Biochemist: Which surface of the target, a DUF3775 domain-containing protein from Pseudomonadota, does this nanobody cover?

Target: MLKALRTEDALAIAEVSRRRSRDEQAMAQYLGIGRGRAPVKEAPLEGTLLRRSDALDLEAFESEERQRLEAAIAQLSPEARRELIALIWLVQRPLLSFEAALRRTRRIPQTAQTSYLMGIRLERYIAEGLCKLGRSGA

Starting nanobody: EVQLQASGGGLVQPGGSLRLSCAASGIIVDLVDMSWYRQAPGKQREVVATIPVGFDPDYQDSVEGRFTISRDMAKNTVYLQMNSLKPEDTAVYFCNATEFGYDEKNYWGQGTQVTVSS

Here is the predicted structure of the unmutated complex.
Amino acid sequence: MLKALRTEDALAIAEVSRRRSRDEQAMAQYLGIGRGRAPVKEAPLEGTLLRRSDALDLEAFESEERQRLEAAIAQLSPEARRELIALIWLVQRPLLSFEAALRRTRRIPQTAQTSYLMGIRLERYIAEGLCKLGRSGA
Amino acid sequence: EVQLQASGGGLVQPGGSLRLSCAASGIIVDLVDMSWYRQAPGKQREVVATIPVGFDPDYQDSVEGRFTISRDMAKNTVYLQMNSLKPEDTAVYFCNATEFGYDEKNYWGQGTQVTVSS
């Protein structure tokens, strides 16, 4: 059972992450790049959208959903962030128990937990992780 | 193109040993999660052992202490050493590689049959 992370907070984070992922995918399609590469620079501009996007890579693109996601994660206690990471790892590594996953989260410093989580499409893991945790009785 | 080639299966008596090999090309075995799965007739495929990037291996309870997963960087190969084999270990064994990035990618090898029978 989760001790610090509330289920409702986890599910809310998943929804914000879904919206962030959609925004980033839409921007990548607009710029003609894949996720994780710098945007194409100095394209001839038509209309105002390209002029507003002088950013040189997608990671520097600030969306409202990205900002909301970061704030939501940062507002969690360090223990709640560890539980969120463990929940993700419970899905990613089917042989881990939740308790073993939680112990392994100590390898991620508290100062890196938010940035670690921001690099993951959290919506892919949170609901399934909650389901697996409920089935195990943990 | 990623390719995983599993081998080393065979017929063995209870209590015996086998070593499965999974040779990889198109990926580096130290940079991805490597797993062995098995599927017995009429059963769902199940994970047996995983060696995650940056962590010690994890094992299914029924094989812990008997099976060992390991990596060999020089040969870009993953092994499953199976000791104290039991009839219930009879299955087709599959090698899996999983890349965790923004999009998760899974790669599977062909199966190799392990049969434990007297």
């Amino acid at each position: 059972m989760l001790k610090a992370l509330r289920t409702e907070d986890a599910l809310a984070i998943a929804e914000v992450s879904r919206r962030r992922s959609r925004d980033e995918q839409a921007m990548a399609q607009y710029l003609g790049i894949g996720r994780g590469r710098a945007p194409v620079k100095e394209a001839p501009l038509e209309g105002t959208l390209l002029r507003r996007s002088d950013a040189l890579d997608l990671e520097a693109f600030e969306s409202e959903e990205r900002q909301r996601l970061e704030a939501a994660i940062a507002q969690l206690s360090p223990e709640a962030r560890r539980e969120l990471i463990a929940l993700i790892w419970l899905v990613q590594r089917p042989l881990l128990s939740f308790e073993a996953a939680l112990r392994r989260t100590r390898r991620i410093p508290q100062t890196a937990q938010t940035s670690y989580l921001m690099g993951i499409r959290l919506e892919r893991y949170i609901a399934e992780g909650l389901c697996k945790l409920g089935r195990s009785g943990a | 193109e990623v390719q995983l080639q599993a081998s080393g299966g065979g017929l063995v008596q209870p209590g015996g040993s086998l070593r499965l090999s999974c040779a990889a090309s198109g990926i580096i075995v130290d940079l991805v999660d490597m797993s062995w799965y098995r599927q017995a007739p009429g059963k769902q495929r199940e994970v047996v052992a995983t060696i995650p990037v940056g962590f010690d291996p994890d094992y299914q309870d029924s094989v812990e202490g008997r099976f060992t997963i390991s990596r060999d960087m020089a040969k870009n190969t993953v092994y499953l050493q199976m000791n104290s084999l039991k009839p219930e270990d009879t299955a087709v064994y599959f090698c899996n590689a999983t890349e965790f990035g923004y999009d998760e990618k899974n790669y599977w090898g062909q199966g190799t049959q392990v049969t434990v029978s007297s």

Structural biologist: An arginine-rich patch of helices and loops, including the target's R93, R104, R107, R121 and R124, with hydrophobic W89 and L95 nearby. Numbering is sequential along each chain, not by an antibody scheme. All structures and binding effects here are computed, so they may be mistaken.

Biochemist: Each mutant builds on the running best, initially the starting nanobody. Take I to S at position 28 in CDR1 and T to A at 98 in CDR3, neither steadily touching the target. Do they strengthen, weaken or preserve binding?

Structural biologist: They strengthen it, by this estimate, and both carry forward. Neither new residue makes steady contact, and the binder's Y102 loses its hydrogen bond to target S21, so the contacts don't explain the gain.

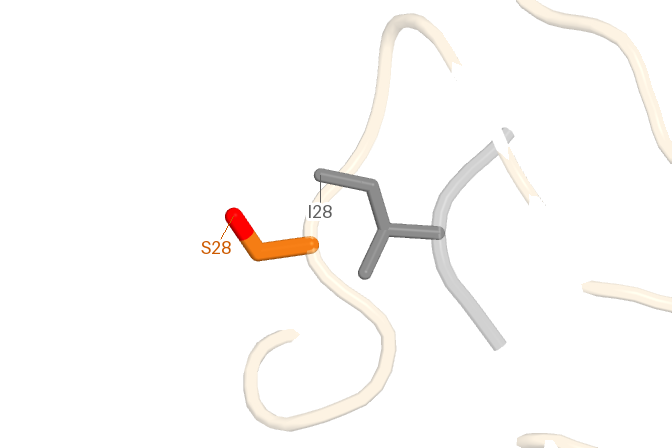
I to S at position 28, with no target residue close enough to draw; close-ups show old side chains gray, new ones orange and target residues blue. These views use one predicted model apiece and draw its polar contacts as dashes; the discussion ignores those that don't recur across predictions.

Biochemist: Consider D to R at position 33, D to S at 56 and P to A at 57. D33 forms a salt bridge with target R93; in CDR2, D56 makes a backbone hydrogen bond to target R104, which P57 grazes. Does association weaken or strengthen?

Structural biologist: It weakens sharply in the prediction, with no reliable placement of the binder. An arginine facing R93 plausibly turns attraction into repulsion, though that mutation isn't isolated.

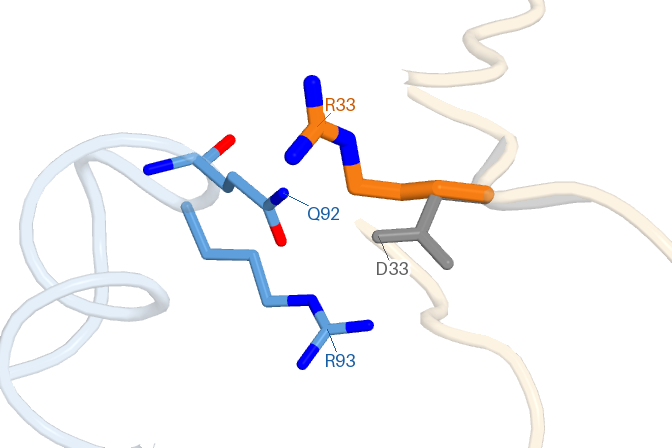
D to R at 33, overlaid on the earlier pose, with target Q92 and R93.

Biochemist: In CDR3, F100 rests against target Q92, G101 brushes G119, and Y102 hydrogen-bonds to E24 while leaning on R121. Is F to S at position 100, G to T at 101 and Y to R at 102 worth pursuing?

Structural biologist: No, predicted binding is far worse, and the pose is uncertain. Losing both aromatic rings probably removes much of the loop's packing surface.

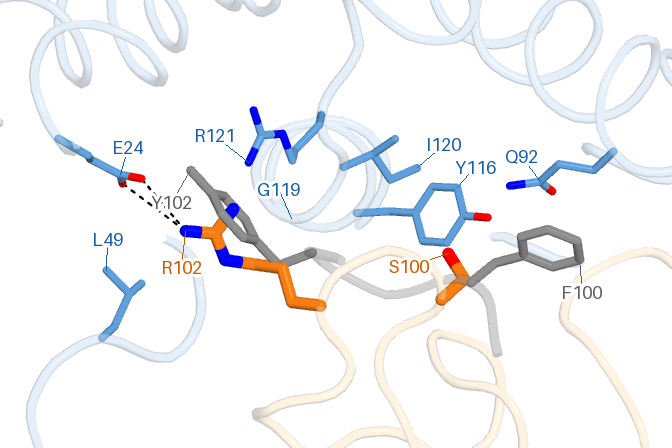
Y to R at 102 and F to S at 100, with target E24, Q92 and R121.

Biochemist: Should T to M at position 50 with F to D at 100 bind worse than the running best? T50 skims target L95, and F100 lies against Q92.

Structural biologist: Yes, much worse by prediction, with no dependable pose. Aspartate cannot supply a ring's broad face, and methionine may crowd L95.

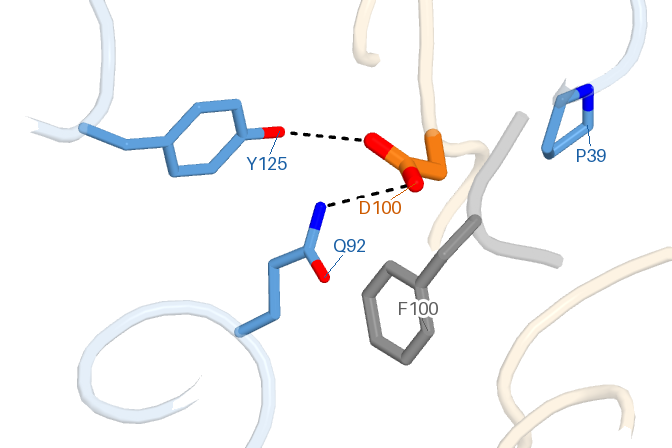
F to D at 100, with target P39, Q92 and Y125.

Biochemist: What is your estimate for G to M at position 101 with E to N at 104? The glycine grazes target G119, and the glutamate hydrogen-bonds to Y125.

Structural biologist: Greatly weakened binding, and no trustworthy pose. The loop may need glycine's small size or flexibility, but I can't separate the mutations.

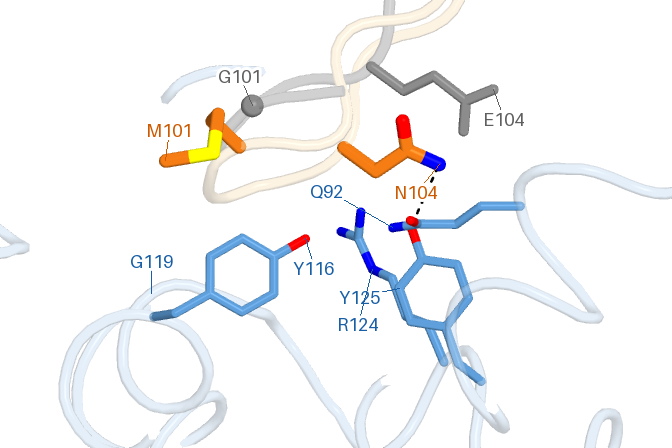
E to N at 104 and G to M at 101, with target G119, R124 and Y125.

Biochemist: Does D to S at position 56 with Y to V at 102 weaken or strengthen association? D56 bonds to target R104, and Y102 meets E24 and R121.

Structural biologist: It is predicted to weaken it severely, leaving the placement unresolved. Serine gives up a negative charge near arginines, and valine lacks tyrosine's reach and hydroxyl; either could matter.

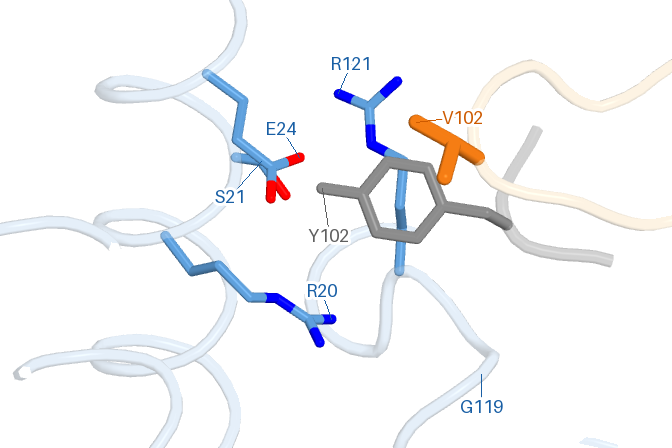
Y to V at 102, overlaid on the earlier pose, with target E24 and R121.

Biochemist: Is F to W at position 100 with Y to E at 102 worth pursuing? The old rings contact target Q92, and E24 and R121, respectively.

Structural biologist: No, it should bind far worse, and no pose is convincing. Glutamate might suit R121 yet repel E24, while tryptophan could be too bulky.

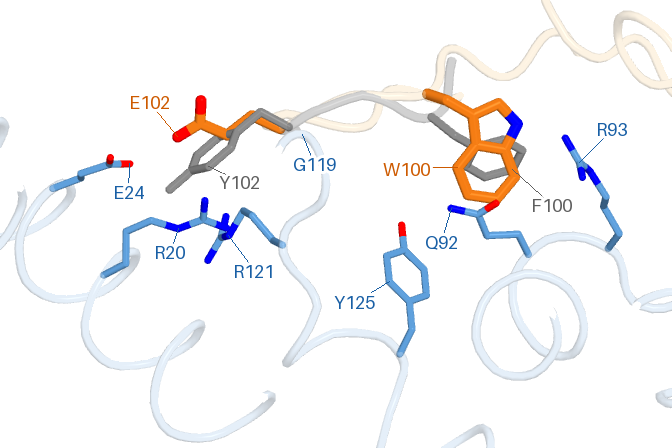
Y to E at 102 and F to W at 100, overlaid on the earlier pose, with target E24, Q92 and R121.

Biochemist: Should T to I at position 50, which brushes target L95, with D to P at 56, which bonds to R104, bind worse?

Structural biologist: Yes, far worse in the model, with no settled pose. Proline removes the charge and constrains the backbone, perhaps distorting CDR2.

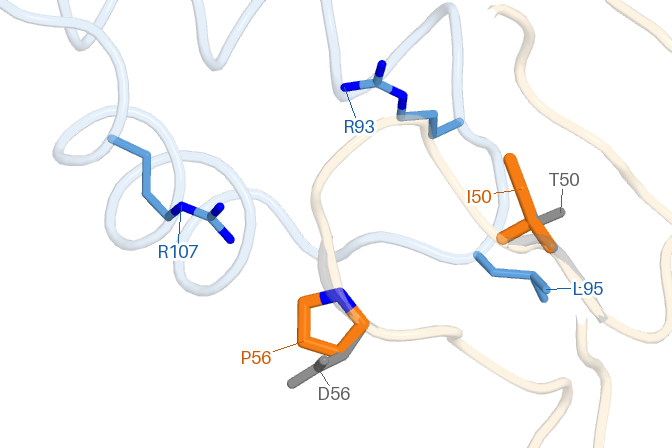
T to I at 50 and D to P at 56, overlaid on the earlier pose, with target R93, L95 and R107.

Biochemist: How do you estimate D to E at position 56 with E to P at 104? The old residues hydrogen-bond to target R104 and Y125, respectively.

Structural biologist: Binding strengthens, by this estimate, and both join the running best. E56 keeps the backbone bond, lies against target R104 and forms salt bridges with R104 and R107, probably thanks to its longer reach. The binder's P104 trades the Y125 bond for packing against R124, while its D103 loses a salt bridge to R121. Either mutation could drive the gain.

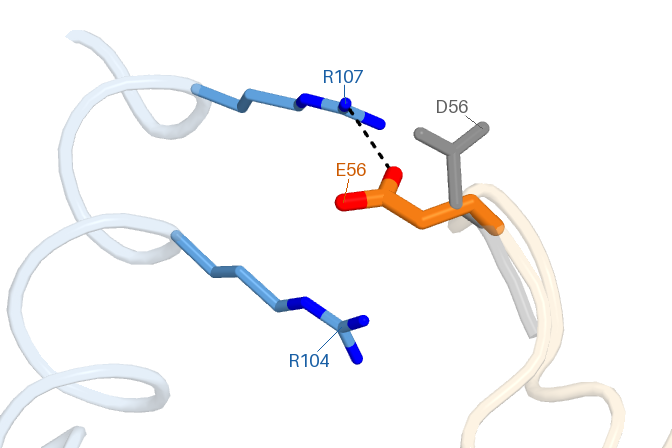
D to E at 56, with target R104 and R107.

Biochemist: Take F to H at position 55, Y to H at 102 and P to N at 104. F55 nestles against target W89, R104 and R107, Y102 meets E24 and R121, and P104 touches R124. Weaker or stronger?

Structural biologist: Much weaker, as predicted, with the pose in doubt. Smaller, more polar rings may pack less well against tryptophan and the flat faces of arginines.

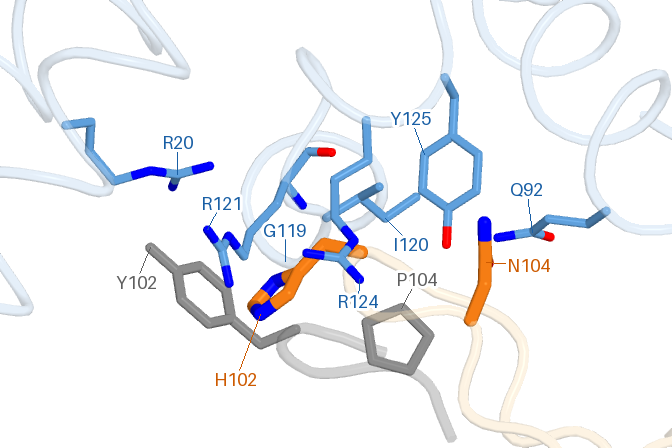
Y to H at 102 and P to N at 104, overlaid on the earlier pose, with target R121 and R124.

Biochemist: Is D to E at position 33 with Y to H at 102 worth pursuing? D33 pairs with target R93, and Y102 with E24 and R121.

Structural biologist: No, expected binding falls steeply, and no pose is reliable. Charge is preserved at 33, so geometry may matter there, or histidine may fall short of E24.

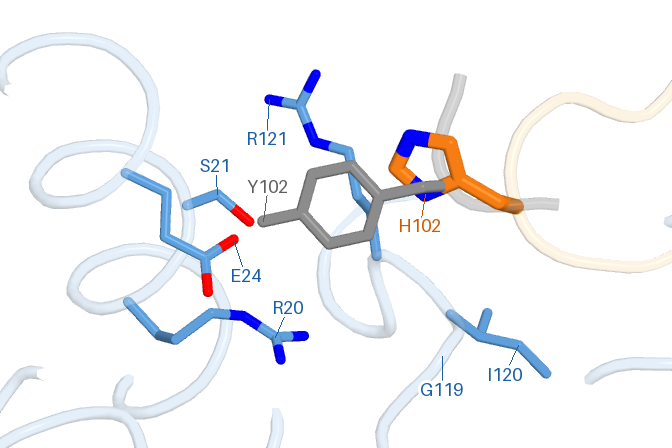
Y to H at 102, with target E24 and R121.

Biochemist: Should P to F at position 52, D to Y at 58 and Y to R at 102 bind worse? P52 rests on target R93, D58 touches L95 and salt-bridges R104, and Y102 meets E24 and R121.

Structural biologist: Yes, far worse by prediction, with uncertain placement. Likely costs include a lost salt bridge, a crowded CDR2 and positive charge beside R121.

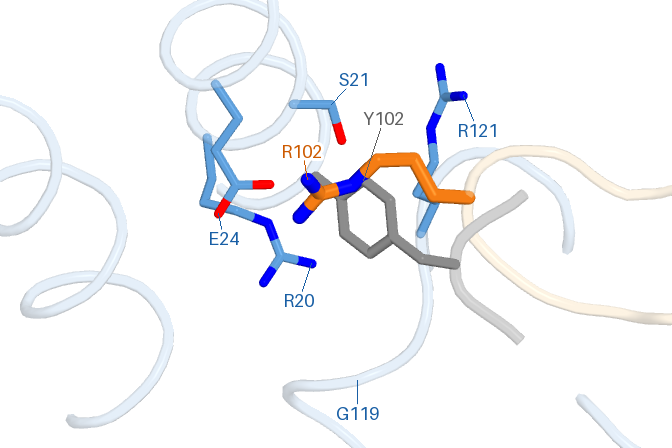
Y to R at 102, overlaid on the earlier pose, with target E24 and R121.

Biochemist: What is your estimate for T to R at position 50, near target L95, with Y to L at 102, against E24 and R121?

Structural biologist: A large loss of binding, without a credible pose. Arginine seems ill suited to a leucine on a positive surface, and the binder's new leucine cannot hydrogen-bond to E24.

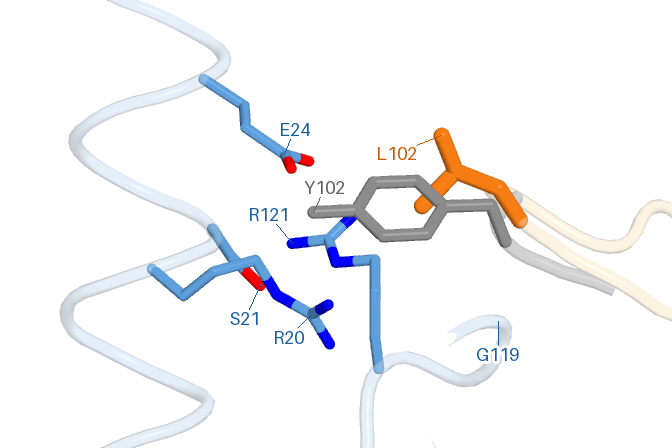
Y to L at 102, overlaid on the earlier pose, with target E24 and R121.

Biochemist: Does T to K at position 50 with D to N at 103 weaken or strengthen association? T50 grazes target L95; D103 now has no steady partner.

Structural biologist: It weakens it greatly in the model, and the pose is unclear. Both make the binder more positive, which this patch probably resists.

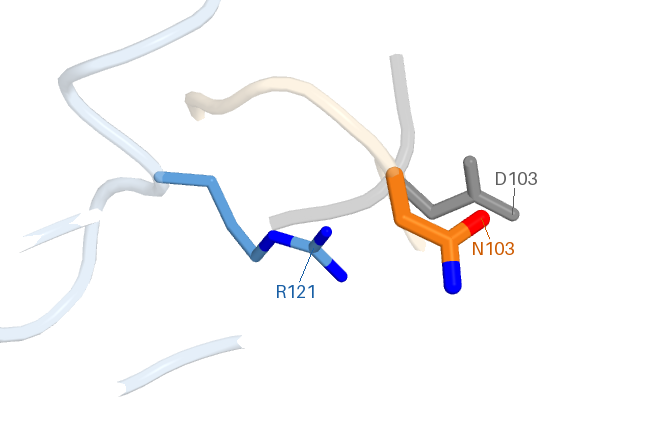
D to N at 103, with target R121.

Biochemist: Is F to L at position 55 with E to Q at 56 worth pursuing? Both old residues engage target R104 and R107, and F55 also touches W89.

Structural biologist: No, it is predicted to bind far worse, with no secure placement. Leucine lacks the flat ring and glutamine cannot form salt bridges, so similar size is apparently not enough.

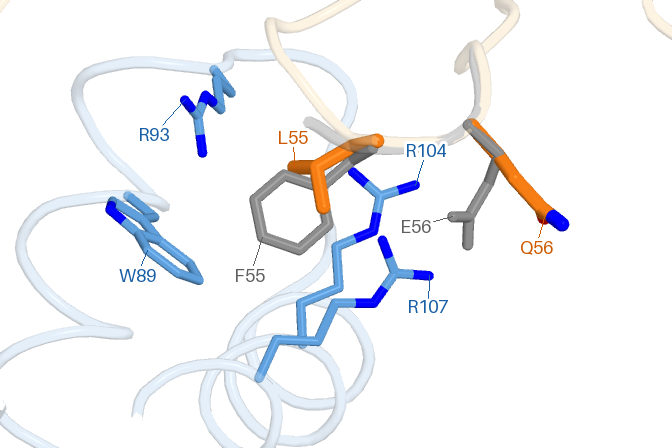
F to L at 55 and E to Q at 56, overlaid on the earlier pose, with target W89, R104 and R107.

Biochemist: Should D to N at position 30, L to I at 31 and E to D at 99 bind worse? None of the old residues steadily touches the target.

Structural biologist: No, predicted binding improves, making this the running best. N30 makes no steady contact, while I31 and D99 just brush target K41. That explains little; subtle loop reshaping is possible.

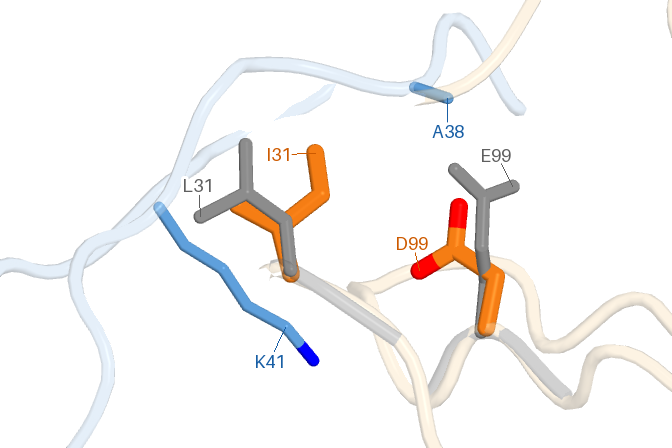
L to I at 31 and E to D at 99, with the old binder overlaid on the new pose, near target A38 and K41.

Biochemist: How do you estimate D to T at position 58, Y to Q at 59 and G to K at 101? D58 salt-bridges target R104 and touches L95, Y59 skims L95, and G101 now grazes K41.

Structural biologist: Binding weakens greatly, by this estimate. T58 and Q59 still reach L95, and K101 meets target D54, but the salt bridge from 58 disappears. CDR2 seems to shift: the binder's G54 switches its backbone bond from R107 to R104, F55 leaves R107 and gains L96, E56 loses its backbone bond, and T50 presses on L95. The new contacts apparently don't compensate.

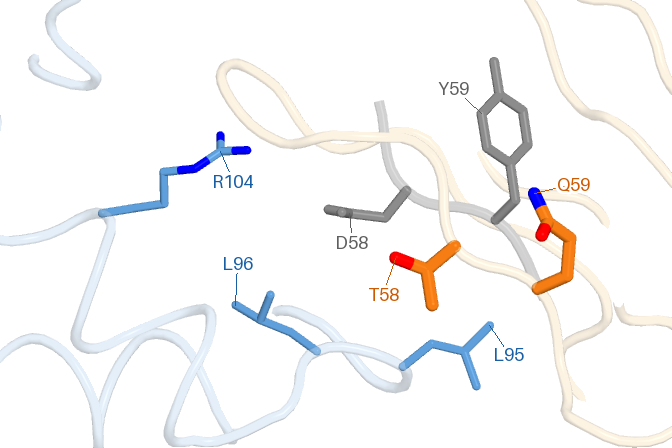
D to T at 58 and Y to Q at 59, with target L95, L96 and R104.

Biochemist: Does T to I at position 50, beside target L95, with Y to A at 102, against E24 and R121, weaken or strengthen association?

Structural biologist: It weakens it markedly in the prediction, with no reliable pose. Alanine removes both ring and hydroxyl, though isoleucine may share the blame.

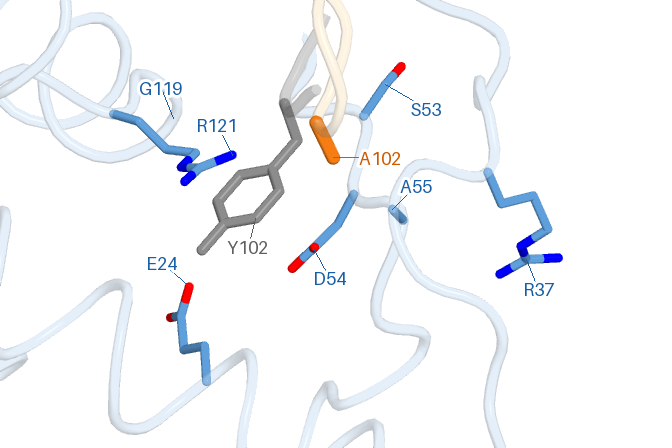
Y to A at 102, overlaid on the earlier pose, with target E24 and R121.

Biochemist: Which design is best overall?

Structural biologist: The one combining S28, N30, I31, E56, A98, D99 and P104. It has a confidently modelled interface and is predicted to bind far better than the start.

Final nanobody: EVQLQASGGGLVQPGGSLRLSCAASGISVNIVDMSWYRQAPGKQREVVATIPVGFEPDYQDSVEGRFTISRDMAKNTVYLQMNSLKPEDTAVYFCNAADFGYDPKNYWGQGTQVTVSS

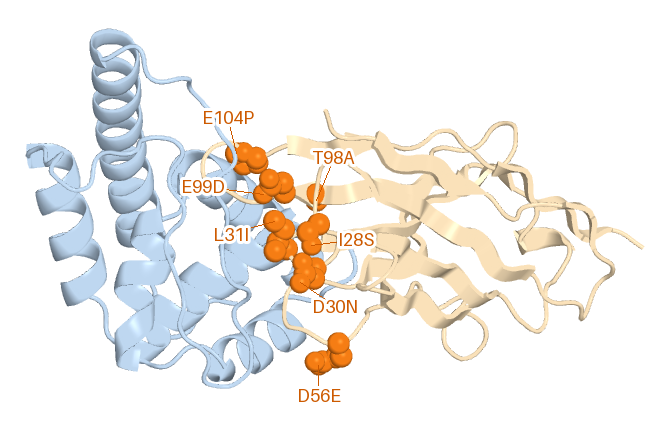
The final complex, target pale blue and binder pale orange, with side chains that differ from the start as orange spheres.

Biochemist: What does this target want from a binder?

Structural biologist: The predictions favor acids and aromatic rings facing its arginines. The acids are the binder's D33 for target R93, E56 for R104 and R107, and D58 for R104. The rings are F55 against target W89, R104 and R107, F100 against Q92, and Y102 against R121, with a hydrogen bond to E24. Compact residues complete the fit: V47 on target P94 and L95, P52 on R93, G54 bonding to R107, D103 on G36 and P104 on R124.

The predictions disfavor adding positive charge, neutralizing those acids, replacing those rings, or enlarging T50 or G101. Since mutations always come in groups, each single-position preference remains an inference.